The target was the addiction module toxin RelE from the Parcubacteria group.

Target sequence: MEIRNFSTDVDKFLESLEEITRSKVSKVLHMLIMVGNEIEMPYSKSLGGGLFELRISGKVPIRIIYCFHENCAILLHAFAKKTDRIAKRELDLAKRRQTAIS

Starting nanobody, numbered sequentially rather than by an antibody scheme: QLQLVETGGGLVKPGGSLRLSCVVSYFTILFTAMAWVRQAPGKELEWVSSISVLGASTYYEDSVKGRFTISTDNAKNTLYLQMSSLKPEDTAVYYCARVPTMDIRDLSSLDHWGQGTQVTVSS

Modelled complex:
Amino acid sequence: MEIRNFSTDVDKFLESLEEITRSKVSKVLHMLIMVGNEIEMPYSKSLGGGLFELRISGKVPIRIIYCFHENCAILLHAFAKKTDRIAKRELDLAKRRQTAIS
Amino acid sequence: QLQLVETGGGLVKPGGSLRLSCVVSYFTILFTAMAWVRQAPGKELEWVSSISVLGASTYYEDSVKGRFTISTDNAKNTLYLQMSSLKPEDTAVYYCARVPTMDIRDLSSLDHWGQGTQVTVSS
Repeated sequence: MEIRNFSTDVDKFLESLEEITRSKVSKVLHMLIMVGNEIEMPYSKSLGGGLFELRISGKVPIRIIYCFHENCAILLHAFAKKTDRIAKRELDLAKRRQTAIS
Repeated sequence: QLQLVETGGGLVKPGGSLRLSCVVSYFTILFTAMAWVRQAPGKELEWVSSISVLGASTYYEDSVKGRFTISTDNAKNTLYLQMSSLKPEDTAVYYCARVPTMDIRDLSSLDHWGQGTQVTVSS
């Protein structure tokens, strides 16, 4: 499975993370590359509507919302989790970006 | 600010080899795709090769397939282009670039370029 970024803000957010956190993100992205659409908890969770959430544990949990498109995983939106659930604004952004691909 | 510096160019005879390096500063190449592009004298910019996020896939322009190899060293934050069986038609300034979007093979998707390194293939 190949990974692509929807836009610059995704890679800039991931680049801004501390080295330890970047290493954890890299490991989860490698898992997505290896396993593809068979990736499951604890690394990924379905959000419905063809959206999925990569889950990177740590002191500041990281979430990456993605979808599958033409045998690629498209990283739609990345953010630090501040509460126990995804804020509506983060999910809405990912939905808009998913629609722009299709 | 993001900085990309290409090195490794030079004068080489047809059939020769060169290895280009692109050292990236102030940005990790870990989470983005990277590309090599080139511009021959008096010609438009041409896409040469791309490597996807974490090196999952590599892509090559038809004229360089089997002769050029793109790779990365994430520990050194460096992109490489190994060129072999060089031809006079490969004479150009070579630039490395970041590909921050889905269009990994399209010049319009590139957002930052280095200053370039000259490759001259001549008898």

All structures and substitution effects were inferred from computational predictions, and none was measured.

## Mutant 1: Y26M

The CDR1 substitution Y26M was predicted to be tolerated, scoring about level with the starting design, which remained the reference. Tyr26 had only grazed the target's Glu15, and methionine made no steady contact, so little seemed to depend on this side chain.

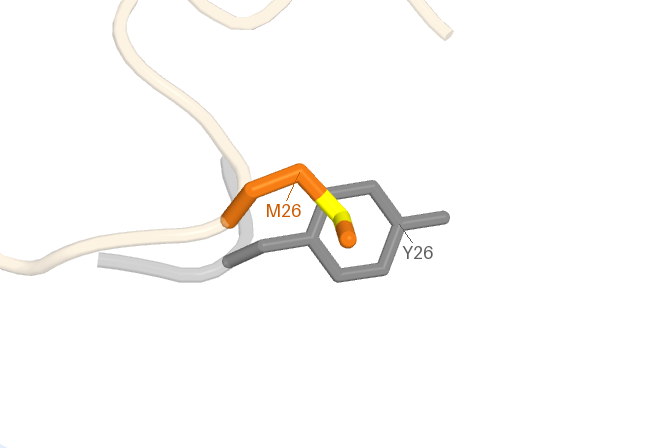
Y26M is shown with the old side chain gray and the new one orange; target residues, blue in close-ups, are too distant to appear here. Only one of the repeated predictions is pictured each time, with dashes for its possible hydrogen bonds; the text follows the consensus of the predictions, so the two can differ.

## Mutant 2: S52N

In CDR2, S52N was disfavored by the calculation. Ser52 had rested against the target's Glu2, but the mutant could not be placed on the target with confidence. The larger asparagine may have lacked room, although no reliable contacts were available to confirm this.

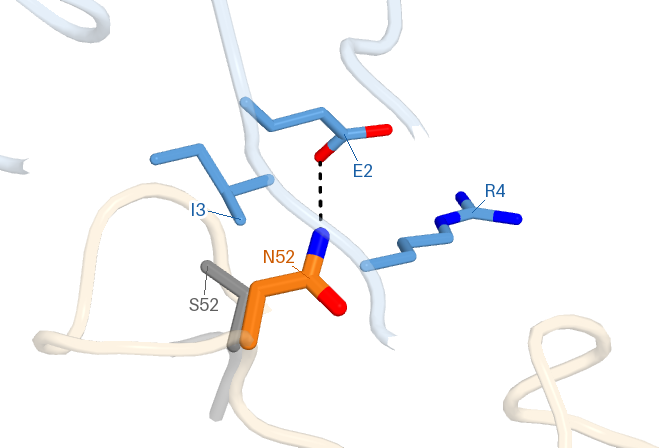
S52N is shown with target residues Glu2, Ile3 and Arg4.

## Mutant 3: R98D

R98D, in CDR3, scored far below the reference. Arg98 had lain near the target's like-charged Lys12, yet reversing its charge left no dependable model of the complex. The target's Asp11 was also nearby, so aspartate may have exchanged one repulsion for a more costly one.

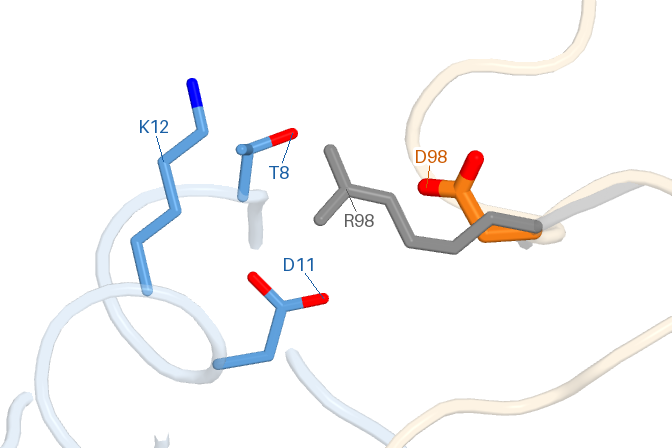
R98D is laid onto the reference pose beside target residues Thr8, Asp11 and Lys12.

## Mutant 4: F31T

Predicted binding was weaker with F31T in CDR1. Phe31 had nestled among the target's helical residues Leu14, Arg22, Val25, Ser26 and Leu29. Threonine kept the backbone hydrogen bond to target Asn5 but none of this packing, probably because it was too small.

The binder also lost Thr28's contact with target Glu15 and Thr32's hydrogen bond to target Asp11. New contacts, including a salt bridge from Arg98 to target Glu15, did not compensate.

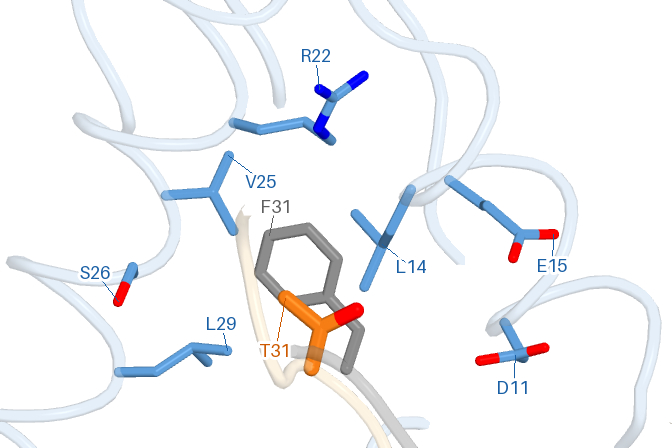
F31T is shown among target residues Asp11, Leu14, Glu15, Arg22, Val25, Ser26 and Leu29.

## Mutant 5: R98K

The CDR3 substitution R98K was favored by the calculation, and this mutant became the reference. Where arginine had sat near the target's Lys12, lysine formed a salt bridge with target Asp11. The binder's Phe31 also gained contact with that aspartate, while Pro100 lost its packing against target Thr8.

Together with R98D, this suggested that the site suited a positive charge, and that lysine placed it better than arginine.

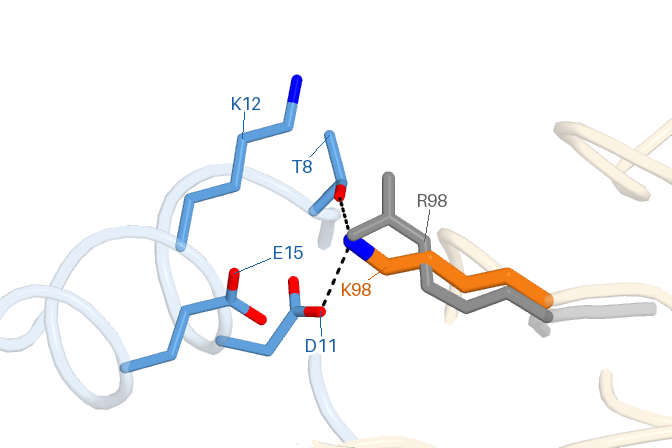
R98K is shown with target residues Thr8, Asp11, Lys12 and Glu15.

## Mutant 6: T28G

The predicted effect of T28G in CDR1 was positive, and it joined R98K in the reference. Thr28 had leaned on the target's Glu15, which glycine scarcely reached. Instead, the backbones of binder residues Leu30 and Phe31 formed hydrogen bonds to that glutamate, while Phe31 and Thr32 gave up packing against target Asp11.

Removing a side chain may have given the loop the room or flexibility to bind through its main chain.

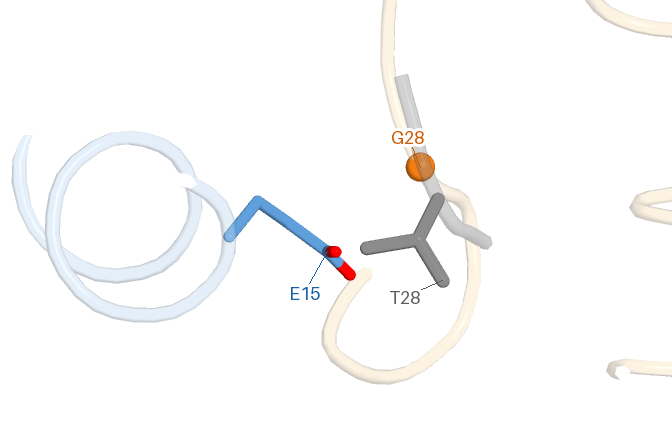
T28G is shown beside the target's Glu15.

## Mutant 7: F31H

F31H, in CDR1, was predicted to be severely damaging. Histidine retained most of phenylalanine's packing partners and added hydrogen bonds to target Ser26. Although some contacts appeared elsewhere, the binder lost hydrogen bonds from Leu30 to target Glu15, and from Lys98 and Pro100 to target Thr8.

Burying a polar ring against leucine and valine side chains probably cost more in lost hydration than the new bonds repaid.

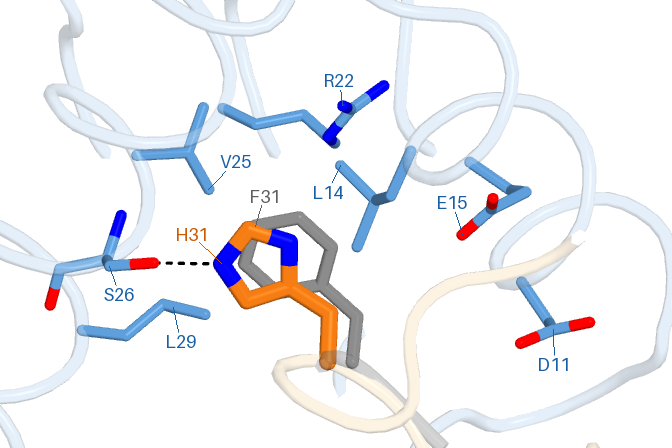
F31H is shown with nearby target residues, including Leu14, Val25, Ser26 and Leu29.

## Mutant 8: A56F

The CDR2 mutant A56F scored below the reference. Both side chains touched the target's Ile33, but with phenylalanine the hydrogen bonds from binder Ser57 to target Glu2 and from binder Tyr59 to target Arg4 disappeared. The ring found no new partner and may have displaced its neighbors.

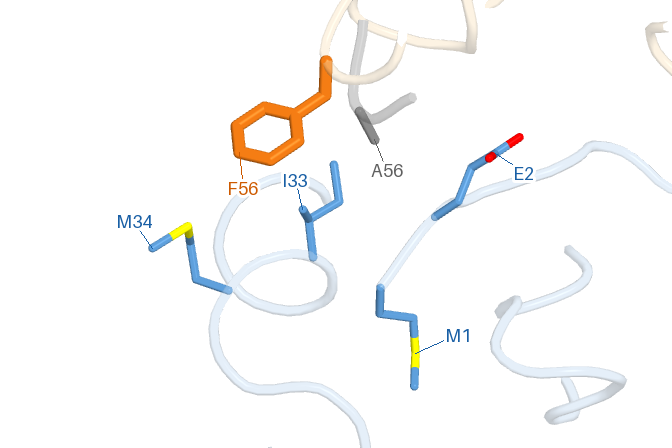
A56F is shown with target residues Met1, Glu2, Ile33 and Met34.

## Mutant 9: L54F

The calculation disfavored L54F, also in CDR2. Leu54 had fitted against the target's Leu29, His30 and Ile33. Phenylalanine kept these partners and reached target Ser26 as well, but the binder's Lys98 lost its hydrogen bond to target Thr8. The extra bulk may have altered how the nanobody was seated.

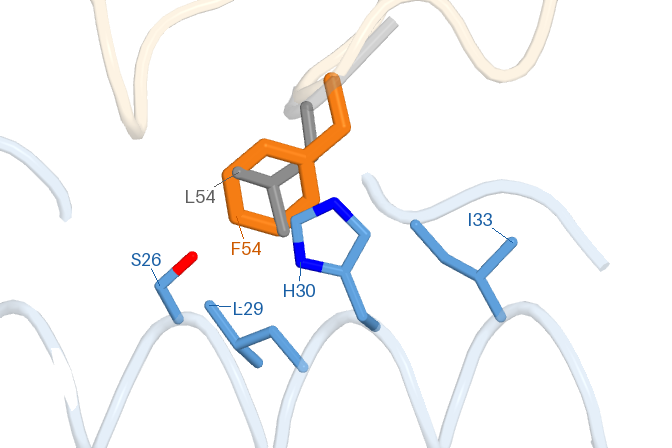
L54F is shown against target residues Ser26, Leu29, His30 and Ile33.

## Mutant 10: F31L

With F31L in CDR1, predicted binding was weaker. Leucine still met the target's Arg22, Val25 and Ser26, but lost the packing against its Leu14, Glu15 and Leu29, along with both backbone hydrogen bonds. Elsewhere, hydrogen bonds to target Thr8 and Glu15 gave way to other contacts, including a salt bridge from Lys98 to that glutamate.

Hydrophobicity alone thus seemed insufficient. Taken with threonine and histidine, leucine pointed to a need for a side chain both large and nonpolar.

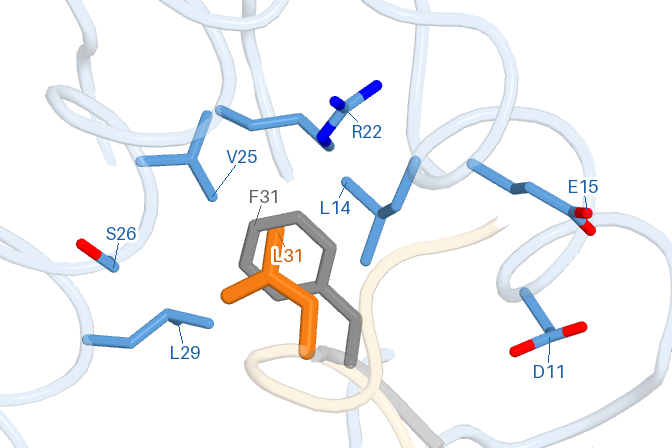
F31L is shown with surrounding target residues, including Leu14, Arg22, Val25, Ser26 and Leu29.

## Mutant 11: P100T

P100T, in CDR3, scored above the reference and was carried forward with T28G and R98K. Proline and threonine made the same main-chain hydrogen bond with the backbone of target Thr8, so the contacts did not explain the gain. Release of proline's constraint on the loop was one possibility.

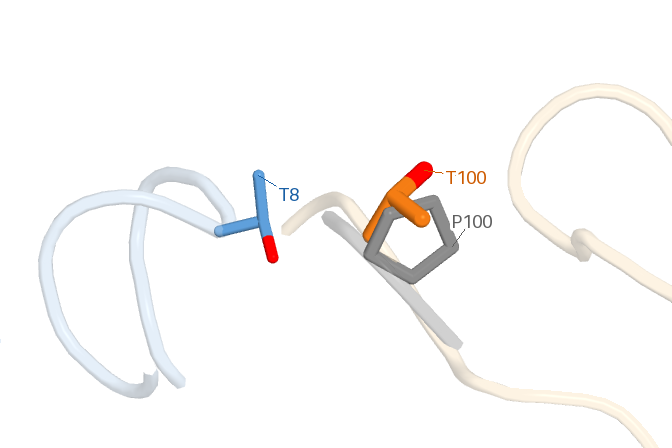
P100T is shown beside the target's Thr8.

## Mutant 12: V53N

V53N in CDR2 had a negative predicted effect. Asparagine preserved valine's contact with target Ile3 and added a hydrogen bond to target Asn5. That bond presumably failed to offset the cost of setting a polar amide against a hydrophobic side chain.

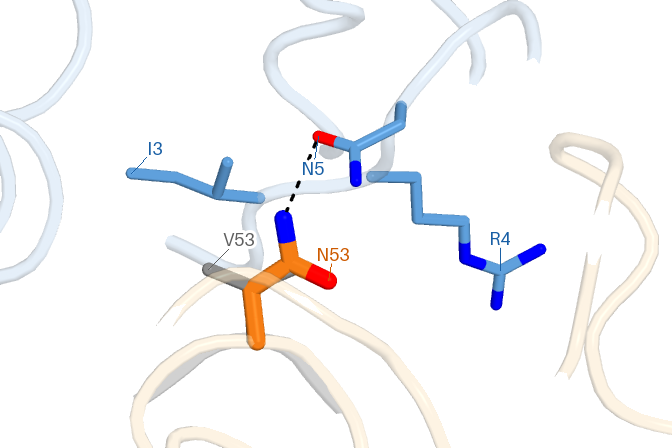
V53N is shown with target residues Ile3, Arg4 and Asn5.

## Mutant 13: I29W

The CDR1 substitution I29W was strongly disfavored by the calculation. Ile29 had only brushed target Glu15, and tryptophan made equally little contact with target Asp11. These contacts could not account for so large a loss, though the bulky indole may have disturbed the loop's shape.

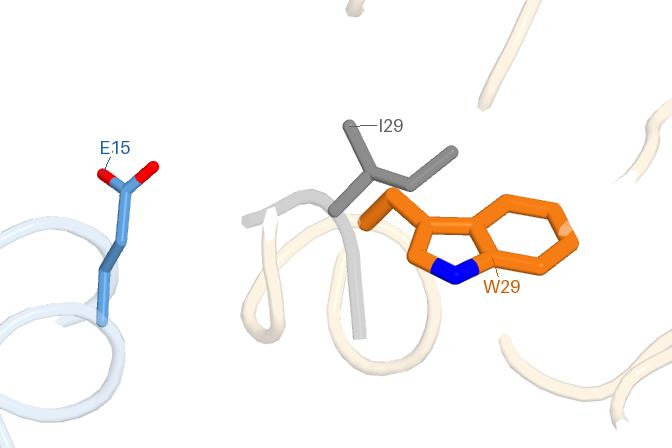
I29W is shown near the target's Glu15.

## Mutant 14: T101A

T101A, in CDR3, was predicted to be roughly neutral and was not retained. Thr101 had skimmed the target's Asn5, Phe6 and Ser7, and alanine still lightly touched the first two. Backbone hydrogen bonds from binder Thr100 to target Thr8 and from binder Met102 to target Asn5 were lost without evident cost.

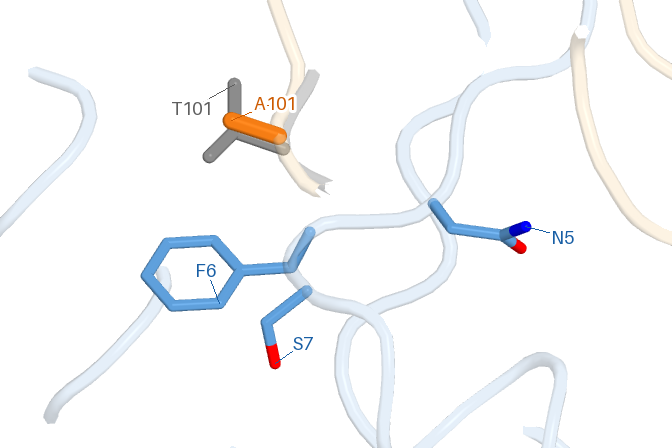
T101A is shown with target residues Asn5, Phe6 and Ser7.

## Mutant 15: I104E

Predicted binding was far weaker with I104E in CDR3. Like isoleucine, glutamate lay against the target's Arg4, but it also brought a negative charge close to target Glu2. The binder's Tyr59 lost its hydrogen bond to the arginine as well. Repulsion between the acids probably outweighed any attraction to the nearby positive charge.

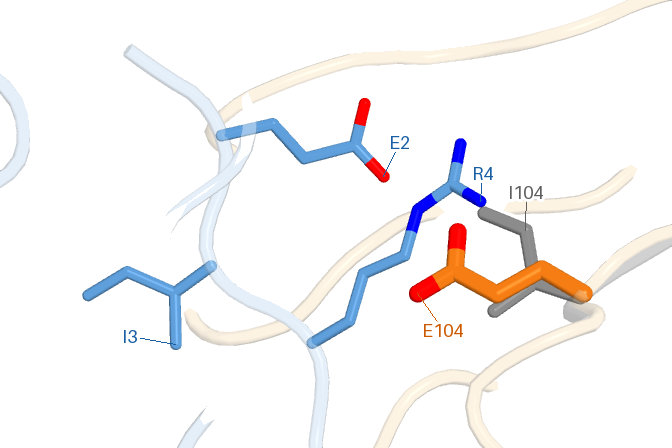
I104E is shown with target residues Glu2, Ile3 and Arg4.

## Mutant 16: T32R

In CDR1, T32R was predicted to be damaging. Thr32 had made only marginal contact with the target's Asn5, Asp11 and Glu15. Arginine pressed against that aspartate and formed a salt bridge with it, while the binder's Lys98 lost its own. The two positive side chains apparently competed for one partner.

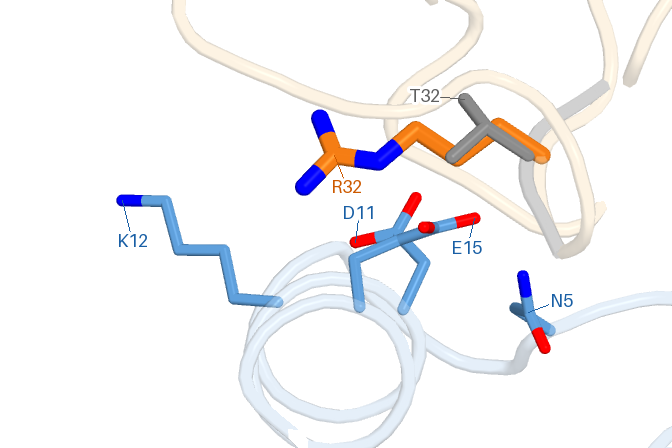
T32R is shown with target residues Asn5, Asp11, Lys12 and Glu15.

## The resulting design and the target's preferences

The best design combined T28G, R98K and P100T. It scored far above the start, and its interface was predicted with confidence.

Final sequence: QLQLVETGGGLVKPGGSLRLSCVVSYFGILFTAMAWVRQAPGKELEWVSSISVLGASTYYEDSVKGRFTISTDNAKNTLYLQMSSLKPEDTAVYYCAKVTTMDIRDLSSLDHWGQGTQVTVSS

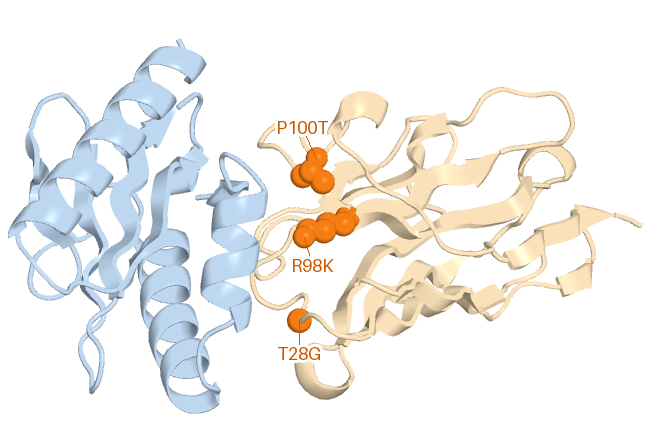
The final complex is shown with the target pale blue, the binder pale orange, and T28G, R98K and P100T as orange spheres.

Against the target's helices, the predictions favored closely fitted nonpolar side chains. The binder's Phe31 spanned the patch around target Leu14, Val25 and Leu29, while its Leu54 and small Ala56 covered target Ile33. Along the target's N-terminal strand, the favored binder set hydrophobic Val53 against Ile3 and Ile104 against Arg4, with the small Ser52 beside Glu2. Binder residues Ser57, Tyr59 and Met102 added hydrogen bonds and packing there, but were never varied.

Near the target's acidic residues, the calculation preferred binder Lys98 as the sole positive partner for Asp11, and glycine at binder position 28, with the CDR1 backbone bonded to target Glu15. It also preferred threonine to proline at binder position 100, while positions 26 and 101 tolerated the substitutions tried.

In the binder, the predictions argued against smaller or polar replacements at 31, added bulk at 29, 52, 54 or 56, a polar amide at 53, acids at 98 or 104, and a competing positive charge at 32.